# Mutational analysis of a minibinder against a phosphoglycerate mutase family protein

The target was a phosphoglycerate mutase family protein from Bacillota.

Target sequence: MEITFVRHGQTEWNSLGKQQGKEDIPLNSRGIEQAKQTAQLLADRQFDRVYCSPLQRAKQTAQIICENRQIPIFYEPRIAERDMGEFQGKRWDEFDTRAFWDYAANHHYQQAENIRDFYDRVYNFLDELKGKPGRALLVSHGGVFAPVSSYAGRSKKEDNLIDNLLENAQAFTFVI

Starting binder sequence: MKITVDIVRKRSSDSPFYLFRIEKLNKGGKVEETFDFVLNSDDDDDDAVLSKVLDKISKYFGDTPEVEFEITFKKR

Co-folded model of the target and the binder:
């Protein structure tokens, strides 16, 4: 399976440096423009399947990219952003962000999703696509790039998301 | 390792921008990975665009002593 992974366009909380997690923040005007530009960037790519996080910012991005493709968008909860619980709305510098994304240390939080559970649900989804023919578009989130990158063999689970970020609306294409 | 970069300048929009496609090829010439991104700029010259491409290549692939580059500018 060839996979094109897209991080959703910018939201207002991205521009403020705030962690979104499960907060359902929509694209801002720049994020809509980014999604339109990414639609042009991917116009020469054909997709057999489109999977999208159920969060509004990913839905909006996917809808813009797929506007003229006449292809169904399947909403896939396993590629939703990591639930950031008590850290939602905080900036990168207002908590120990590196510890939060430390897979090996596997810190536990009262409300936030455990990092290994987060990796496991993304891996479980990718395992269902692995070895199948065709081309899939995945529209998802910045945090989801960590398990996606490690599944692709590009990074290790022990590598930290802070050191391996994908920009808003950027695409990464790989084969599983 | 060979890295190819396709750069397309979009001139018909209200605000000009560049589309970048960076492909990593294996020994058999087959694409292994692709990064696609957009650069918004009012008035990039070719040197500024090339500098940004090299920064992205360094970010995605690190310093590799045996890297062959092929960079193509296309207009649409």
């Amino acid at each position: 399976m060839e996979i094109t992974f897209v991080r959703h366009g910018q939201t207002e909380w991205n521009s403020l440096g705030k962690q979104q997690g499960k907060e359902d923040i929509p694209l801002n005007s720049r994020g809509i423009e980014q999604a339109k530009q990414t639609a042009q960037l991917l116009a020469d790519r054909q997709f057999d399947r489109v999977y999208c996080s159920p969060l509004q910012r990913a839905k909006q991005t996917a809808q813009i990219i797929c506007e003229n493709r006449q292809i169904p968008i399947f909403y896939e909860p396993r590629i939703a952003e990591r639930d950031m619980g008590e850290f939602q709305g905080k900036r990168w510098d207002e908590f120990d962000t590196r510890a939060f994304w430390d897979y090996a240390a596997n810190h536990h939080y009262q409300q936030a999703e455990n990092i290994r559970d987060f990796y496991d649900r993304v891996y479980n989804f990718l395992d269902e696509l692995k070895g199948k023919p065709g081309r899939a578009l995945l529209v998802s989130h910045g945090g989801v790039f960590a398990p996606v990158s490690s599944y692709a063999g590009r990074s290790k689970k022990e590598d930290n998301l802070i050191d391996n970020l994908l920009e808003n609306a950027q695409a990464f294409t790989f084969v599983i | 390792m060979k890295i190819t970069v396709d750069i397309v300048r979009k001139r018909s929009s209200d605000s000009p921008f560049y589309l970048f496609r960076i492909e990593k090829l294996n020994k058999g010439g087959k694409v292994e990975e692709t990064f696609d991104f957009v650069l918004n700029s009012d008035d990039d010259d070719d040197d500024a665009v090339l500098s940004k491409v090299l920064d992205k290549i360094s970010k995605y692939f690190g310093d590799t002593p045996e890297v062959e580059f092929e960079i193509t500018f296309k207009k649409r």

Every structure and binding outcome reported here was computed, and none was measured.

Step 1. R21K+F35M changed two neighboring strands of the starting binder. R21 had formed a salt bridge with target D44 and a hydrogen bond to the backbone of target L41, while F35 had packed against target R154, L166 and F172. In silico, the variant's affinity fell far below that of the starting design, which was retained. No reliable bound structure was obtained. Lysine keeps arginine's charge but has less reach and fewer hydrogen-bond donors, and methionine lacks a flat ring, so either mutation could have been responsible.

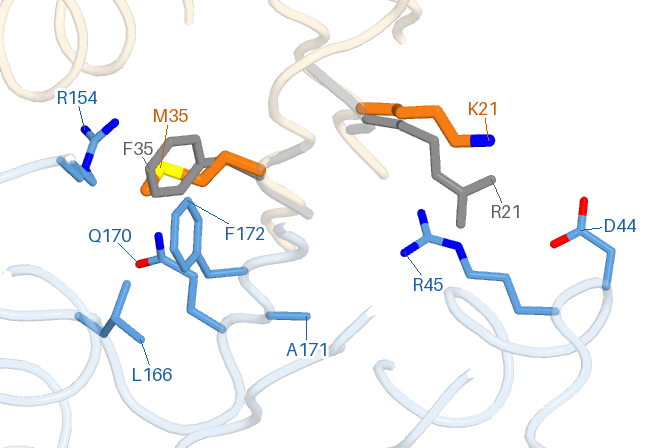
Binder mutations F35M and R21K near target D44, R45, R154, L166 and F172, with old side chains in gray, new ones in orange and target residues in blue. Each close-up shows one of several predicted models, with close polar atoms joined by dashes; some don't hold up in repeat predictions, and the text doesn't count them.

Step 2. T34Y+N40L altered the binder's third strand, where T34 had made a backbone-to-backbone hydrogen bond with target T173 and N40 had hydrogen-bonded to target Q37. Taken together, the mutations appeared to strongly disfavor predicted binding, and they were dropped. The binder could not be placed on the target with confidence. Leucine cannot make asparagine's side-chain hydrogen bond, and a bulky tyrosine may have disturbed the pairing of binder and target strands.

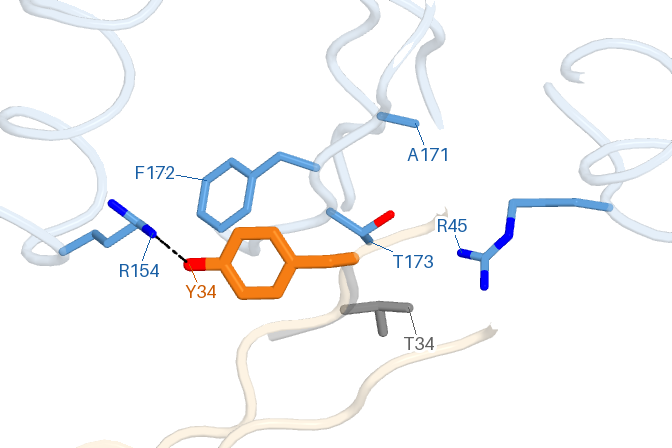
Binder mutation T34Y with target R45, A171, F172 and T173.

Step 3. S15K+F61Y replaced a binder loop serine that had no consistent target contact and a helix phenylalanine that only grazed target R154. Applied to the starting design, the pair yielded a tighter predicted binder, which became the best design so far. K15 also lacked a consistent contact, and Y61 remained at the fringe of target R154. The contacts did not explain the gain.

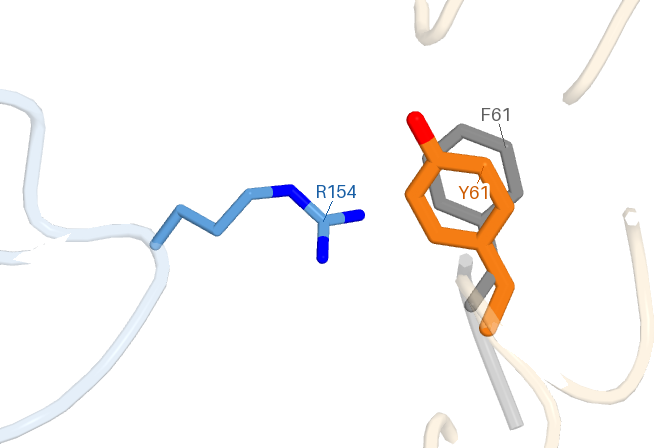
Binder mutation F61Y beside target R154.

Step 4. E33F+Y60F was made next. Binder E33 had formed a salt bridge with target R154 and packed on target F172. Binder Y60 had hydrogen-bonded to target Q170 and, through its backbone, to target R154. The variant's computed affinity declined relative to the best design so far, and it was not kept. F33 packed against target A152, R154, F172 and F174, while F60 only packed on R154. The wider nonpolar contact apparently did not make up for the lost salt bridge and hydrogen bonds.

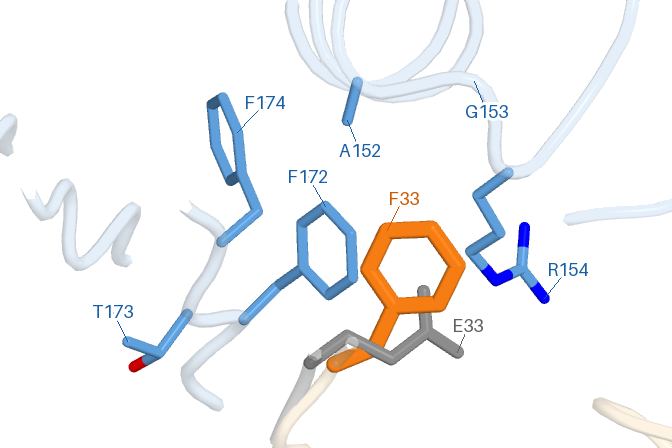
Binder mutation E33F among target A152, R154, F172 and F174.

Step 5. R21M+N40Y replaced the binder arginine that engaged target L41 and D44 and the asparagine that hydrogen-bonded to target Q37. In combination, they appeared highly unfavorable to modelled binding and were discarded. M21 made only marginal contact with target R45, and Y40 packed on target Q37 without the hydrogen bond. Methionine removed the original arginine's like-charge approach to target R45, but also its salt bridge and hydrogen bond. The loss of polar contacts at the two positions was a likely cause.

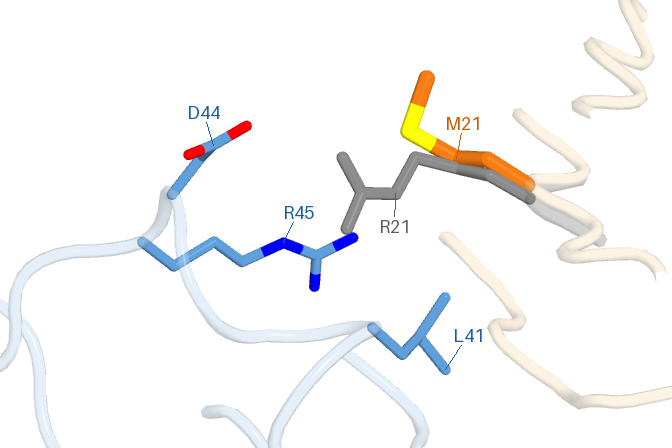
Binder mutation R21M near target L41, D44 and R45.

Step 6. S12E+V38P changed a binder loop serine with no stable target contact and a third-strand valine that packed on target Q37. The pair yielded a binder predicted to hold the target more tightly than the best design so far, and both mutations were carried forward. P38 still packed on target Q37, and binder L19 now did so too. E12 lay near target E33, a like charge that would not be expected to help. Proline may have stiffened the strand in a shape suited to the target helix, but its effect was not isolated.

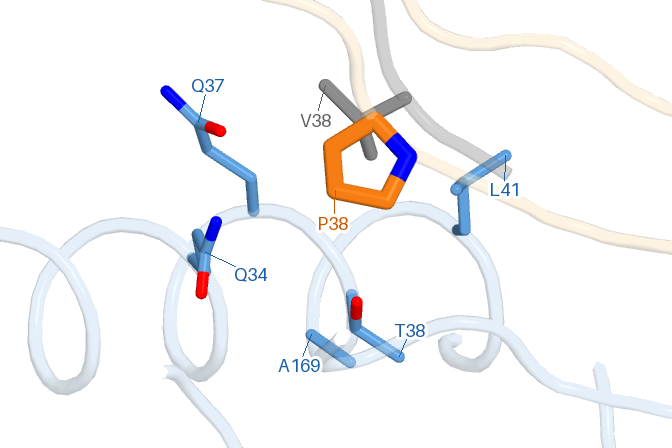
Binder mutation V38P with target Q34, Q37, T38, L41 and A169.

Step 7. Y60F+R76Q combined a mutation at the binder tyrosine that hydrogen-bonded to target R154 and Q170 with one at the terminal arginine, which had no regular target contact. In silico, the variant's affinity was about on par with the best design so far, which stayed unchanged. F60 kept the backbone hydrogen bond to target R154 but lost the bond to Q170, and Q76 made no regular contact. The tyrosine hydroxyl therefore seemed dispensable, unless R76Q had offset its loss.

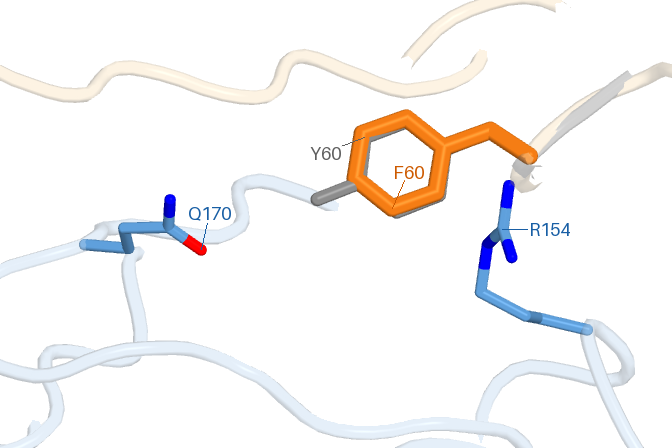
Binder mutation Y60F with target R154 and Q170.

Step 8. E33F+Y60F was applied again, now to the design containing E12 and P38. As before, binder E33 had paired with target R154 and packed on F172, and binder Y60 had hydrogen-bonded to target R154 and Q170. The pair appeared to disfavor predicted binding and was set aside. F33 again packed on target A152, R154, F172 and F174 with no salt bridge. F60 only brushed target R154 and L165, and binder L19 gained contact with target Q40. Because Y60F had been tolerated in step 7, E33F was the likelier cause.

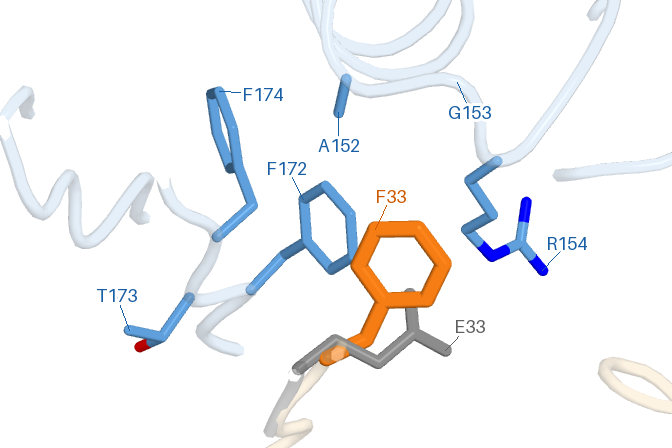
Binder mutation E33F with target A152, G153, R154, F172 and F174.

Step 9. R9K+E33F changed a first-strand binder arginine with no lasting target contact, along with the glutamate that met target R154 and F172. The mutations yielded a much looser binder in the prediction and were not adopted. K9 had no lasting contact, and F33 packed as in step 8. Binder F35 gained contact with target F145 and binder P38 with target L41, while binder L19 lost target Q37. A decline with Y60 intact again implicated the missing salt bridge, although the contacts did not explain why it was larger here.

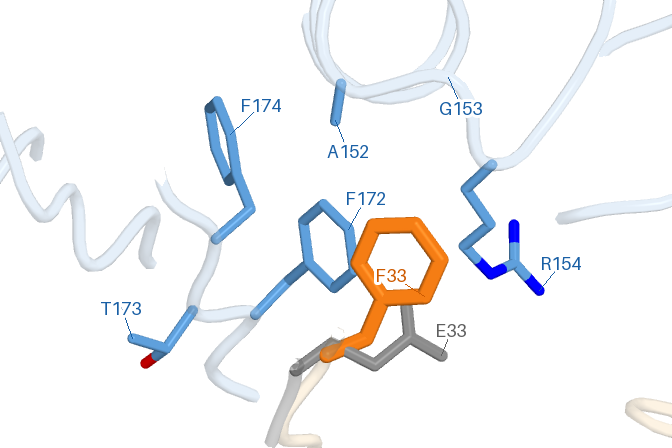
Binder mutation E33F beside target R154, F172, T173 and F174.

Step 10. R21M+E33P replaced two charged binder residues, R21 opposite target L41 and D44, and E33 opposite target R154 and F172. The variant's computed affinity dropped steeply relative to the best design so far, and it was abandoned. No dependable binding mode emerged. Neither new side chain could form a salt bridge, and a proline next to binder T34 may also have distorted the strand where it paired with the target.

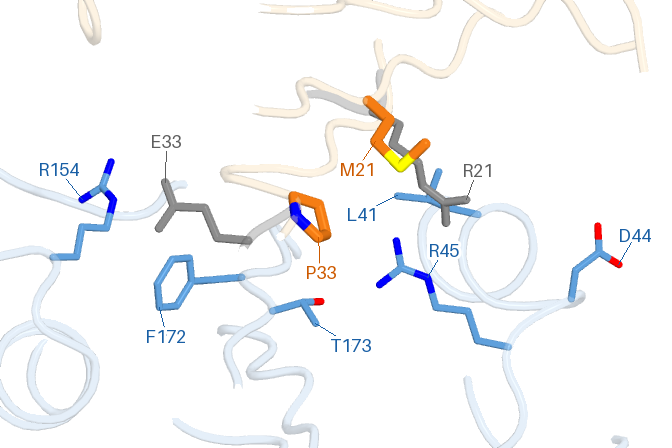
Binder mutations E33P and R21M with target L41, D44, R45, R154 and F172.

Step 11. R21Y+F35Y placed tyrosines where binder R21 had engaged target L41 and D44 and binder F35 had packed on target R154, L166 and F172. Together they appeared to weigh heavily against predicted binding, and neither was kept. The placement of the binder was uncertain. Y21 offered no charge to target D44, and Y35 may have pushed a hydroxyl into a largely nonpolar site, but the two effects could not be separated.

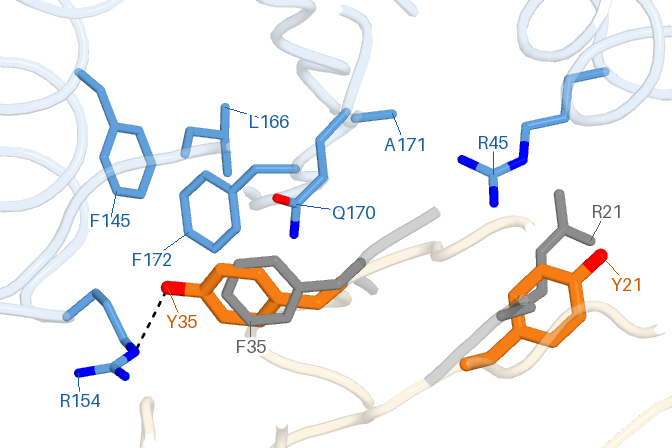
Binder mutations F35Y and R21Y with target R45, F145, R154, L166 and F172.

Step 12. L19W+E33D enlarged the binder leucine that packed on target Q37 and L41 and shortened the glutamate that contacted target R154 and F172. This yielded a far weaker modelled binder, and the best design so far stood. W19 packed only on target L41, and binder R21 lost its hydrogen bond to that residue's backbone. D33 kept contact with target F172 but formed no salt bridge. Aspartate was probably too short to reach target R154, and tryptophan's bulk may have displaced the nearby binder arginine.

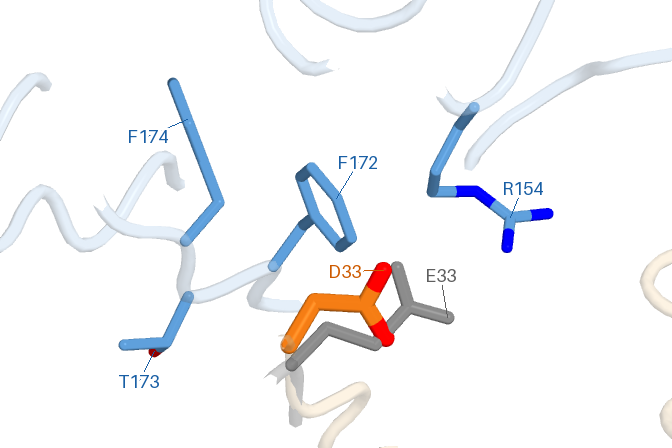
Binder mutation E33D with target R154, F172, T173 and F174.

Step 13. E32P+F35V altered the third strand, where binder E32 had lightly touched target T173, F174 and V175, and binder F35 had packed on target R154, L166 and F172. In silico, affinity declined sharply relative to the best design so far, and the variant was dropped. No convincing complex was predicted. Valine was probably too small to fill the phenylalanine's site, and proline, which lacks a backbone NH, may have disrupted the strand.

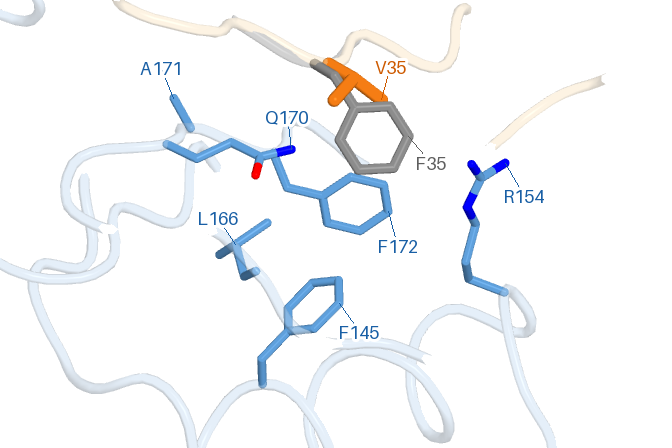
Binder mutation F35V among target F145, R154, L166 and F172.

Step 14. F35M+F37Q replaced two binder rings, F35 against target R154, L166 and F172, and F37 against target Q170. Taken as a pair, they appeared to disfavor computed binding and were not retained. M35 packed on target Q170 and F172 but no longer on R154 or L166, and Q37 of the binder packed on target E167 and Q170. Binder Y60 lost both hydrogen bonds, while binder Y61 gained one to target R154. Reduced aromatic packing was a plausible cause. The milder decline than in step 1 hinted that R21K had contributed there, although the parent designs differed.

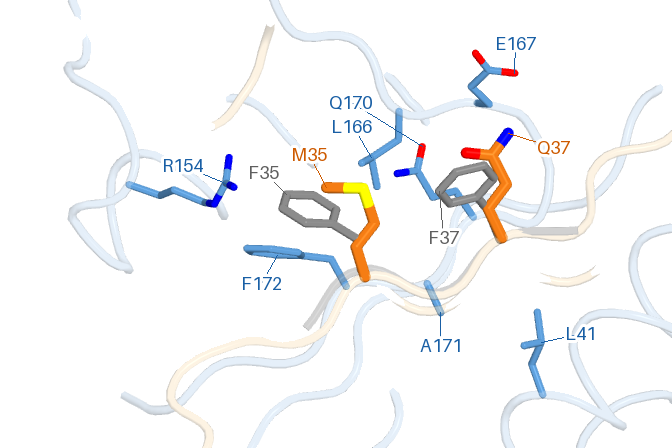
Binder mutations F35M and F37Q with target R154, L166, E167, Q170 and F172.

Step 15. F20I+F37Y changed binder F20, which had only skimmed target L41, and binder F37, which had packed on target Q170. The pair yielded a tighter predicted binder and became the best design so far. I20 remained marginal to target L41, and Y37 still packed on target Q170. Isoleucine favors strands, and tyrosine keeps the ring while adding a hydroxyl suited to polar surroundings. Either might have helped, but the contacts did not account for the gain.

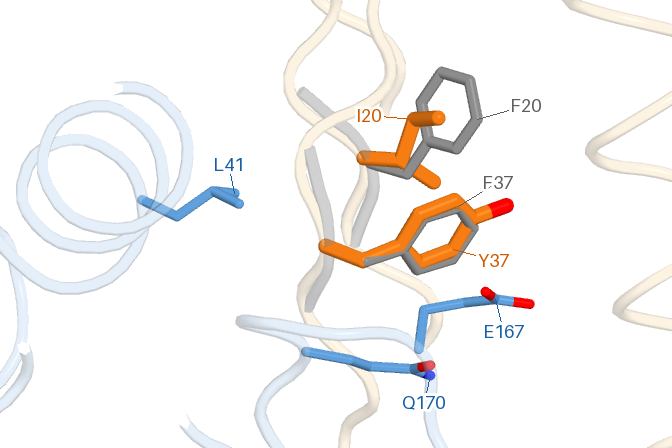
Binder mutations F37Y and F20I with target L41, E167 and Q170.

The best design overall came from step 15 and carried S12E+S15K+F20I+F37Y+V38P+F61Y. Its interface was predicted with confidence, and its computed binding was far better than that of the starting design. In this complex, binder E12 hydrogen-bonded to target Q40, and binder P38 packed on target A169 as well as Q37.

Final binder sequence: MKITVDIVRKRESDKPFYLIRIEKLNKGGKVEETFDYPLNSDDDDDDAVLSKVLDKISKYYGDTPEVEFEITFKKR

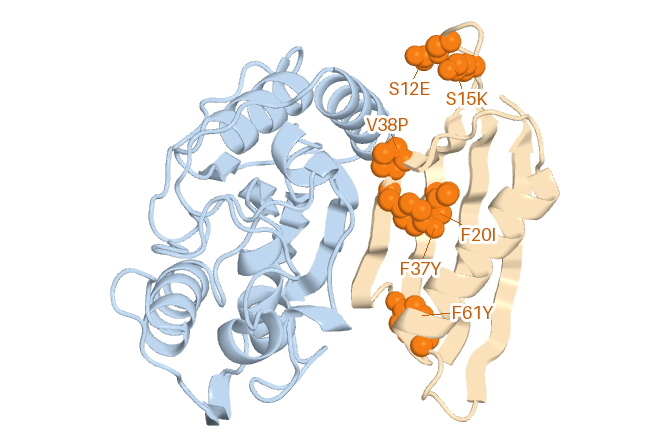
The final complex, with the target in pale blue, the binder in pale orange and side chains that differ from the start as orange spheres.

Overall, the predictions favored a binder strand paired with the target's own, with backbone hydrogen bonds from binder T34 and D36 to target T173 and A171. Three binder side chains appeared to carry the interface: an arginine at 21 for target D44 and the L41 backbone, a glutamate at 33 long enough to reach target R154, and a phenylalanine at 35 against target R154, L166 and F172. Every variant that changed one of them had weaker predicted binding, although each also carried a second mutation. Salt bridges from binder D36 to target R45 and from binder K56 to target E167 were present in the starting and final designs but were not tested.

Around this core, the favored designs had a leucine at binder position 19 against target Q37 and L41, an aromatic ring at 37 against target Q170, and an asparagine at 40 bonded to target Q37. The hydroxyl of binder Y60 seemed optional. The predictions argued against trading salt bridges for nonpolar contact, shortening the charged side chains, or adding bulk at binder positions 19 and 34. Proline was accommodated at binder position 38, whereas variants with it at 32 or 33 fared poorly. The predicted gains came from peripheral mutations and modest changes that preserved existing contacts.